# A helical minibinder against a Cof-type hydrolase

The starting design was an 84-residue minibinder, modelled with its first and third helices against a Cof-type HAD-IIB family hydrolase from Eubacteriales. All structures and binding effects described here, however plausible, were computed rather than measured.

Target sequence: MMERDIKACFFDIDGTLIDHEGGSVMPQSTKESLCALREKGVKLFVATGRPPTMVDFIEQYFQFDGFVSLNGQLVVLRDGTVLHRMAHNPEDIRRLVEIVKKEKFPCLIIEEHESFYVLDGEAVTQHHRRAGVALPRQYDIGRLEEHPVLQFLVYGLENLPYIACLPHVEPTSAGGHIQDIIPKGGGKEVGIAAAAAHYGIRREEIMVFGDGDNDQRMLRWAGVGVAMGNGSEKARAAADYISIPTGQGGIYHALKHFGVL

Starting binder: SDDFKRELKRLLREMEDYMDDEDYVYDNPGDMDSETRERLKDELDDEFDRILDKFEDLKDEIDPDDEEEYREVKFMLDWFRRRR

Predicted structure:
């Protein structure tokens, strides 16, 4: 018997809640599973690398209790309460802006409520068009004193070495050509822990679902880590359980396996 | 140096090619038979190790006085190693 006392579930979006091979929608079995979990009193959170401005669409499928966004750098409840923020060192951001001006690569800075380009480019434009959100405006360094930067994006793996001189940053890659850069010591598992602490929920009572390289730490850390069948080798190696693919009902399958549903 | 920058750029392209091949092998479970998939997985492991070796060679060739180049290579080595 695989029964667990699960009080909270955390889900990545892309490749976990959303099946990009099946029309970029949430599978019906997933939506039904979320509803069933809600009826049992389980807290339901998104845990994503996406900024808050790129997650609103998920609400059309299901109304989560809260969001762990920006790879853990921001945790916000449904009612707008902020449980956790972890910002970049301001000096690293000042140096980043100088590096981008000198080396001329596309880069995005992400604050809690707004994203800004440091240097624009086709990659930045395409990223925002694919996400269906407004194009950002240019970053004004004068904002830094009052508006902490939670994450920045480097477009192009070839540009990643330029930030090696920044002592307090850590890349967290989900694969592909866009690199999410967070402060050292951050991560989805850090944000998840903050959310769980708010409810008095222990790590052993947490089940997480992911598919990407940036999910490895949360998959190892949680009481039950589930990798989707379409997940990366790293995600699958890190998880306690490898389910079937997202589009085939992987979330439901794992929930049944552990007796949560 | 210009030689360092050119070699680093070449290695970064090899890393991108590796990541594309990795995605193909692991993201397309129905596109190939199991024997072919296992062979390709072995080839990926060899490519990963080969790319690591090239980064180590580049690190060993860096002028000891160029701390910036060393930092860049070490940063990318650490990043790539985390993929395993």
């Amino acid at each position: 018997m695989m029964e667990r006392d699960i009080k909270a579930c955390f889900f990545d979006i892309d490749g976990t809640l959303i099946d990009h091979e099946g029309g970029s929608v949430m599978p019906q079995s997933t939506k039904e599973s979320l509803c069933a979990l809600r009826e049992k009193g389980v807290k339901l959170f998104v845990a994503t690398g996406r900024p808050p401005t790129m997650v609103d669409f998920i609400e059309q499928y299901f109304q989560f209790d809260g969001f762990v966004s920006l790879n853990g750098q921001l945790v916000v409840l449904r009612d707008g309460t902020v449980l956790h923020r972890m910002a970049h060192n301001p000096e690293d951001i000042r140096r980043l802006v100088e590096i981008v001006k000198k080396e001329k690569f596309p880069c995005l800075i992400i604050e809690e409520h707004e994203s800004f380009y440091v240097l624009d480019g086709e990659a930045v434009t395409q990223h925002h068009r694919r996400a269906g959100v407004a194009l950002p405006r240019q970053y004004d360094i004068g904002r830094l004193e009052e508006h902490p930067v939670l994450q920045f994006l480097v477009y192009g793996l070839e540009n990643l070495p330029y930030i090696a001189c920044l002592p307090h940053v850590e890349p967290t890659s989900a694969g592909g050509h866009i690199q999410d850069i967070i402060p050292k010591g951050g991560g989805k598992e850090v944000g998840i822990a903050a959310a769980a602490a708010h409810y008095g929920i222990r790590r052993e009572e947490i089940m997480v679902f992911g598919d990407g390289d940036n999910d490895q730490r949360m998959l190892r850390w949680a009481g039950v880590g589930v990798a989707m069948g379409n997940g990366s080798e790293k995600a699958r190696a890190a998880a306690d359980y490898i389910s079937i693919p997202t589009g085939q009902g992987g979330i439901y399958h794992a929930l049944k396996h552990f007796g949560v549903l | 140096s210009d030689d360092f920058k050119r070699e680093l750029k070449r290695l970064l392209r090899e890393m991108e090619d590796y990541m594309d091949d990795e995605d193909y092998v692991y993201d397309n479970p129905g596109d190939m038979d199991s024997e072919t998939r296992e062979r390709l997985k072995d080839e990926l492991d060899d490519e990963f190790d080969r790319i690591l070796d090239k980064f180590e060679d580049l690190k060993d060739e860096i002028d000891p006085d160029d701390e910036e180049e060393y930092r860049e290579v070490k940063f990318m080595l650490d990043w790539f190693r985390r993929r395993r």

Residues numbered above 100 belong to the target, and lower numbers to the binder unless stated otherwise. From helix 1, Leu8, Leu12, Glu16 and Met19 lay along the target's Leu157, Glu158 and Pro161, while Tyr26 reached Glu233. From helix 3, Arg71, Glu72, Phe75, Met76 and Trp79 covered a largely nonpolar patch including Leu160, Pro161, Ala164 and Pro171. Arg83 formed a salt bridge with Asp213.

Each round altered the best design so far, called the parent.

## Helix 1 and its surroundings

In round 1, L12H+Y26K+R82K was predicted to make binding much weaker. Leu12 had rested on Glu158 and Pro161, Tyr26 on Glu233, and Arg82 had hydrogen-bonded to the Pro171 backbone. The variant could not be placed reliably, so its contacts were unknown, and no single substitution could be blamed.

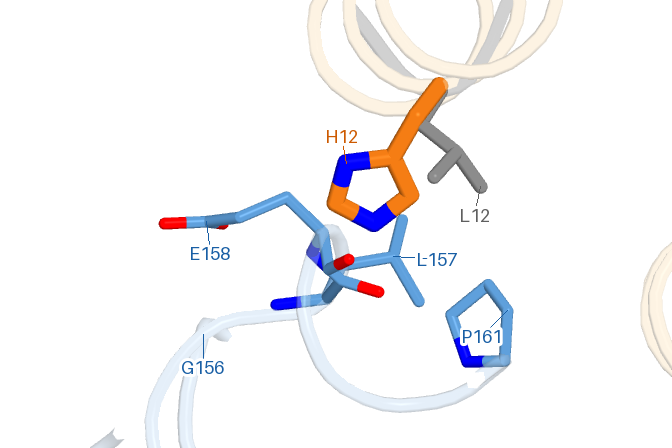
L12H near target Leu157, Glu158 and Pro161, overlaid on the parent's pose, with the old side chain gray, the new one orange and target residues blue. Dashes in these pictures mark polar contacts in a single prediction; some don't hold up in repeat predictions, and the text doesn't count them.

Calculations for round 2 indicated that K5R was roughly neutral toward complex formation. Neither side chain made lasting contact from this helix 1 position, and the charge was conserved. The starting design remained the parent.

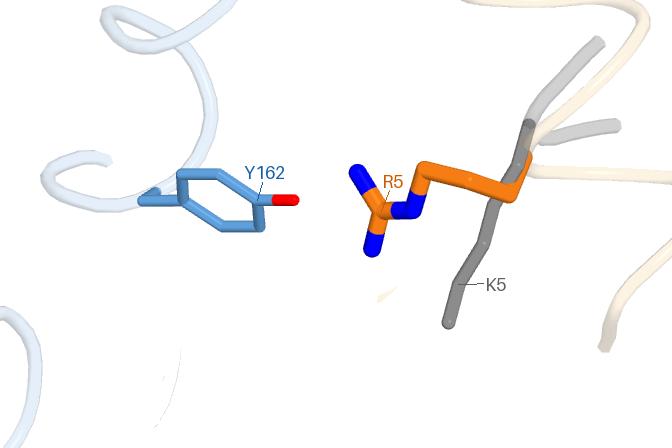
K5R with target Tyr162.

In round 3, the complex bearing Y26D+G30R+E72M was likely tighter than the parent's. Asp26 lay against Ser232 and Glu233 and hydrogen-bonded to the Glu233 backbone, despite their like charges. Lys41, in helix 2, gained a salt bridge to Glu233, while loop position 30 remained out of contact.

Met72 kept the glutamate's contact with Pro161 and added Tyr162. An uncharged, flexible chain plausibly suited those rings better than a carboxylate, though its contribution was not isolated. All three substitutions were carried forward.

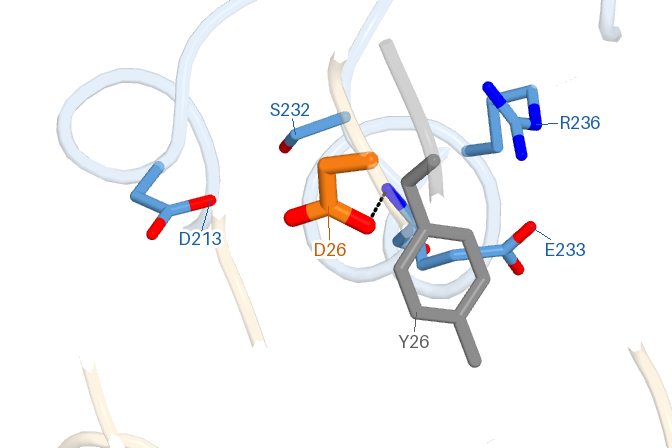
Y26D with target Asp213, Ser232, Glu233 and Arg236.

## The surface around Leu160 and Pro161

Round 4's R37N+R71V+F75I weakened predicted binding. Phe75 had spanned Leu160, Ile163, Ala164 and Pro171, whereas Ile75 reached only Ala164. Val71 lost the arginine's light touch on Ala164 and Cys165, and position 37 touched nothing either way. The binder shifted, gaining helix 1 contacts but losing the Asp26 hydrogen bond. Short, branched side chains probably covered this patch less well.

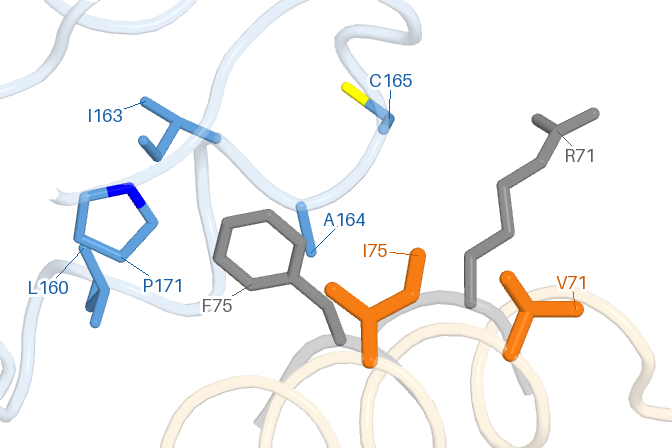
F75I and R71V with target Leu160, Ile163, Ala164, Cys165 and Pro171.

Adding L8V+L12F+R82K in round 5 was expected to make binding much weaker. Both leucines had lain against Pro161, while Arg82 had only grazed Glu170 and Pro171. No dependable pose emerged. As in round 1, a ring at position 12 came together with R82K, leaving their effects entangled.

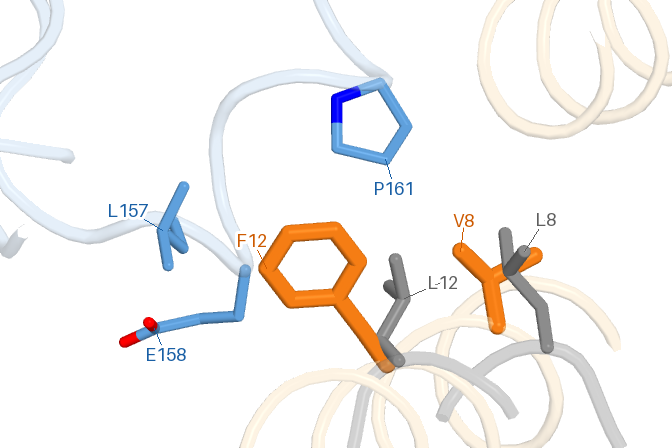
L12F and L8V with target Leu157, Glu158 and Pro161.

In round 6, K41R+M76F+R83D made modelled binding far weaker. Lys41 had paired with Glu233, Met76 had sat on Leu160 and Pro161, and Arg83 had paired with Asp213. The variant's position was too uncertain to interpret, but a rigid ring might have crowded position 76, and Asp83 might have repelled Asp213.

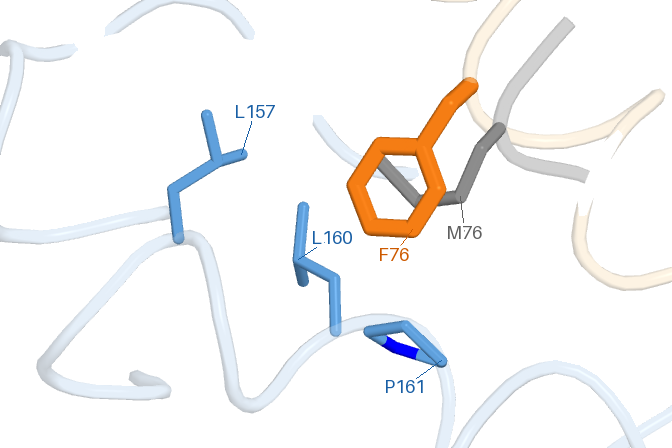
M76F with target Leu157, Leu160 and Pro161.

Calculations for round 7 indicated that E16F+M19G+R37P strongly disfavored complex formation. Phe16 removed a negative charge near Glu158 but only brushed Leu157, and Gly19 lost the methionine's slight contact with Leu157 and Gly176. The binder moved, and the Glu22 salt bridge to Lys234 and the Asp26 hydrogen bond disappeared. Position 37 remained out of contact, but glycine and proline both tend to destabilize helices, so damage to the binder's fold was a plausible cause.

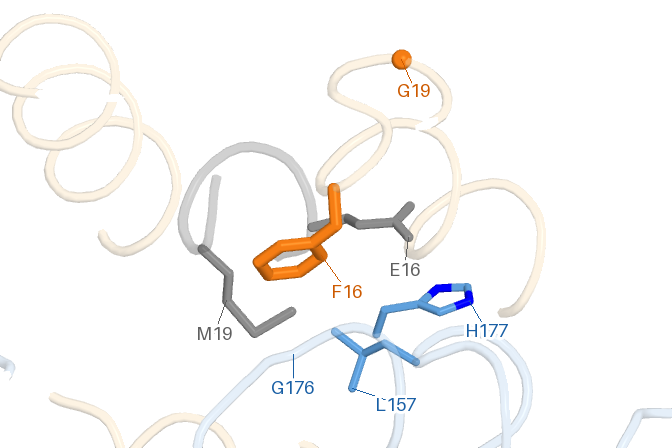
E16F and M19G with target Leu157, Gly176 and His177.

In round 8, the complex bearing M72F was likely far looser than the parent's. Met72 had fitted against Pro161 and Tyr162, whereas the phenylalanine variant found no convincing placement. This lone substitution suggested that hydrophobicity was not enough here, and that shape mattered too.

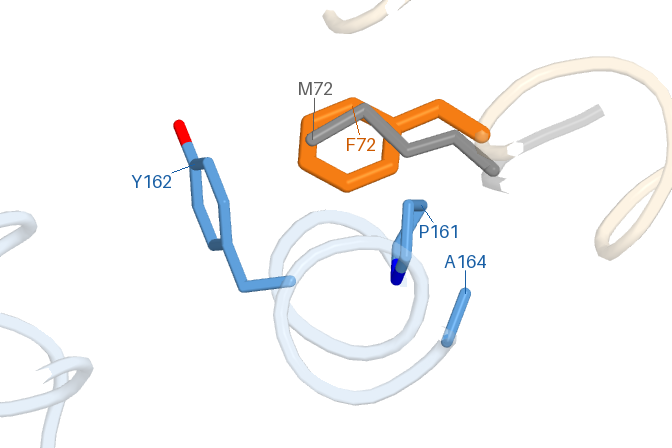
M72F with target Pro161, Tyr162 and Ala164.

## The binder's loop and the end of helix 3

Round 9's P29A improved predicted binding and was carried forward. Neither residue at this loop position touched the target steadily. Elsewhere, Met15 and Glu16 settled onto Leu157, and Asp26 stopped packing against Glu233. Releasing proline's backbone constraint may have let helix 1 sit better, but direct contacts did not explain the gain.

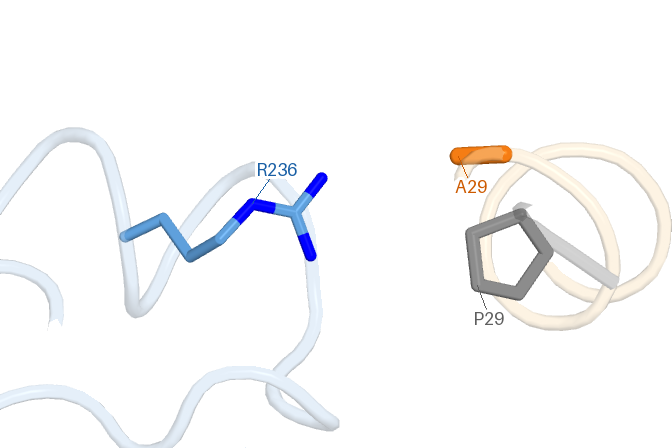
P29A with target Arg236.

Adding K5R+W79F+R83I in round 10 was expected to make binding tighter. Arg5 now formed a salt bridge with Glu103 and a hydrogen bond to Tyr162, unlike in round 2. The smaller Phe79 kept Leu160 and Pro171 but left Leu157, which Phe80 picked up.

Ile83 traded the Asp213 salt bridge for nonpolar contact with Ala174 and retained the backbone hydrogen bond to Lys234, so that charge pair appeared dispensable. Arg82 also hydrogen-bonded to the Pro171 backbone again. This variant became the parent.

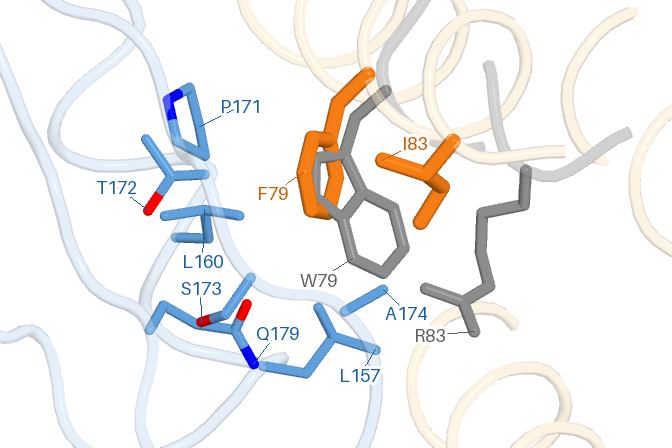
W79F and R83I with target Leu157, Leu160, Pro171, Ala174 and Gln179.

In round 11, R5D+L8M+R30E left predicted binding about the same, and the parent was kept. Asp5 lost the links to Glu103 and Tyr162, while Met8 took over the leucine's contact with Pro161. Arg30, which by then paired with the target's Glu21, gave way to a glutamate that skimmed Gly229 and Pro245. These peripheral salt bridges probably contributed little, unless Met8 offset their loss.

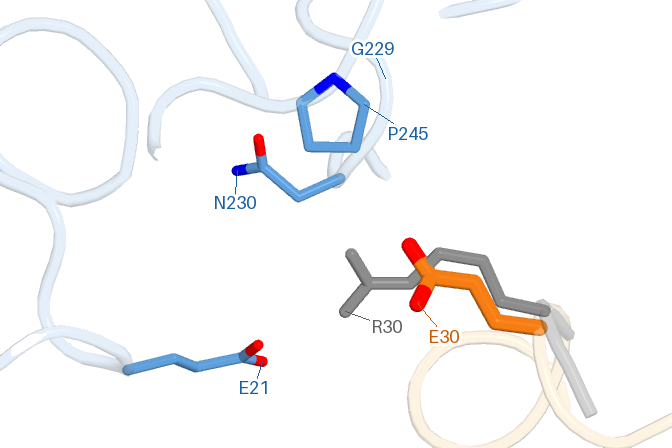
R30E with target Glu21, Gly229, Asn230 and Pro245.

## Where helices 1 and 3 meet the target

Calculations for round 12 indicated that M72L strongly disfavored complex formation. Leu72 kept Pro161 but touched Ala164 instead of Tyr162, and neighboring Arg71 lost Ala164 and Cys165. Taken with round 8, this suggested that the site needed methionine's slender, flexible chain, which neither a branch nor a ring could imitate.

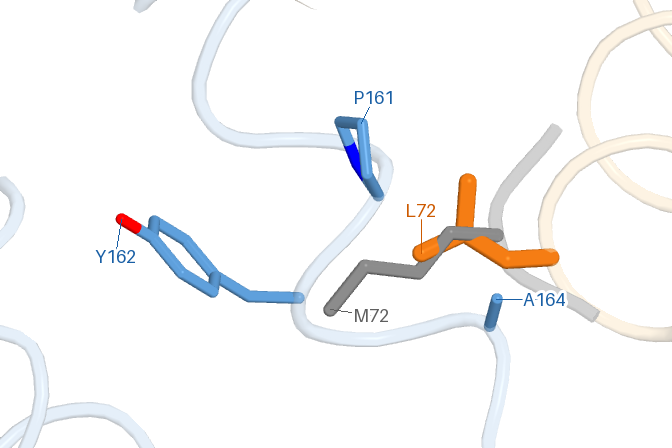
M72L with target Pro161, Tyr162 and Ala164.

In round 13, the complex bearing R71E+F75E+R82Y was likely much looser than the parent's. Arg71 had lain on Ala164 and Cys165, Phe75 on Ile163, Ala164 and Pro171, and Arg82 had bonded to Glu170 and the Pro171 backbone. No trustworthy pose was obtained. Placing carboxylates against a nonpolar surface was probably costly, since they would shed water without finding a partner.

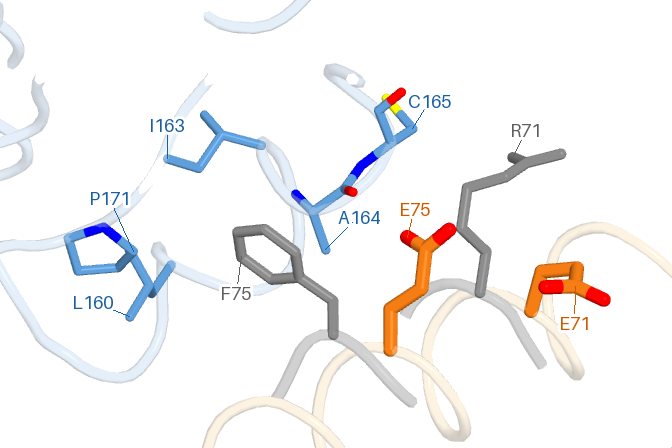
F75E and R71E with target Leu160, Ile163, Ala164, Cys165 and Pro171.

Round 14's K9A+E16K+M72L greatly weakened predicted binding. Position 9 made no steady contact in either form. Lys16 removed the like-charge pairing with Glu158 but lost the glutamate's hydrogen bond to His177, only grazing that residue and Leu157. Leu72 again missed Tyr162. Because M72L alone had caused a large loss, the other substitutions could not be judged.

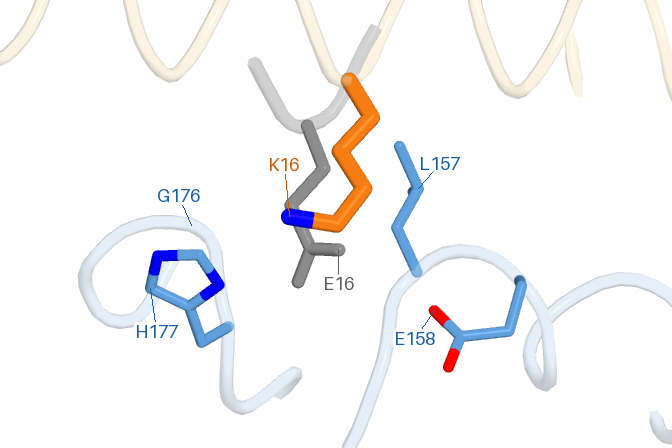
E16K with target Leu157, Glu158, Gly176 and His177.

Adding L12A+R71M+K74Q in round 15 was expected to make binding tighter. Leu12 had touched Leu157, Glu158 and Pro161, while Ala12 kept only Glu158. Nearby, Lys9 gained contact with Glu158 and a hydrogen bond to Tyr162, perhaps because the smaller residue made room. Met71 covered Ala164 and Cys165 as arginine had, but without a charge, and position 74 stayed out of contact. All three were kept, though none could be credited individually.

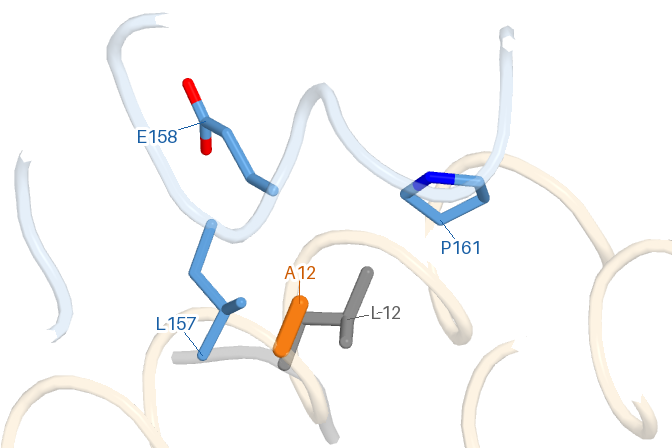
L12A with target Leu157, Glu158 and Pro161.

## The interface as a whole

The round 15 design was the best overall, with a confidently modelled interface and far stronger predicted binding than the start. It carried K5R+L12A+Y26D+P29A+G30R+R71M+E72M+K74Q+W79F+R83I.

Final binder: SDDFRRELKRLAREMEDYMDDEDYVDDNARDMDSETRERLKDELDDEFDRILDKFEDLKDEIDPDDEEEYMMVQFMLDFFRRIR

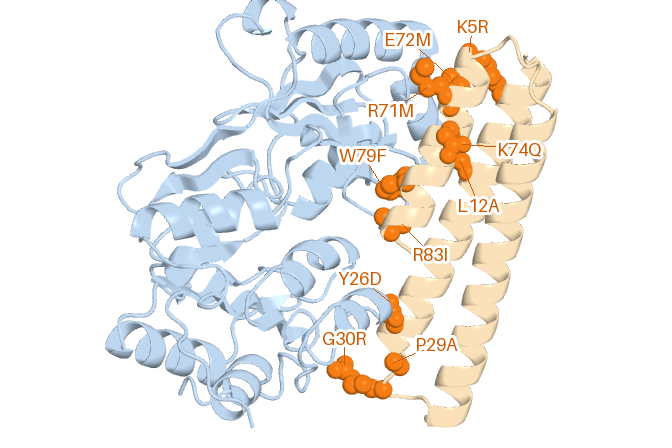
The final complex, with the target pale blue, the binder pale orange and side chains that differ from the start as orange spheres.

The predictions favored nonpolar coverage of the target's Leu157, Leu160, Pro161, Ala164 and Pro171, chiefly from helix 3. The clearest preference was for methionine at binder position 72, against Pro161 and Tyr162. Evidence from combined substitutions also supported long, unbranched side chains at 71 and 76 and phenylalanines at 75 and 79.

Around that core, the favored design had a small residue at 12 and polar partners for the target: Lys9 for Tyr162, Arg13 for Glu158, Glu16 for His177, Asp26 and Lys41 for Glu233, and Arg82 for the Pro171 backbone. Alanine was preferred to proline at 29, while salt bridges from 5, 30 and 83 appeared optional.

The predictions argued most firmly against leucine or phenylalanine at 72. More tentatively, they disfavored rings at 12 and 76, short branched or acidic residues at 71 and 75, replacing Arg82, and introducing glycine or proline into the helices.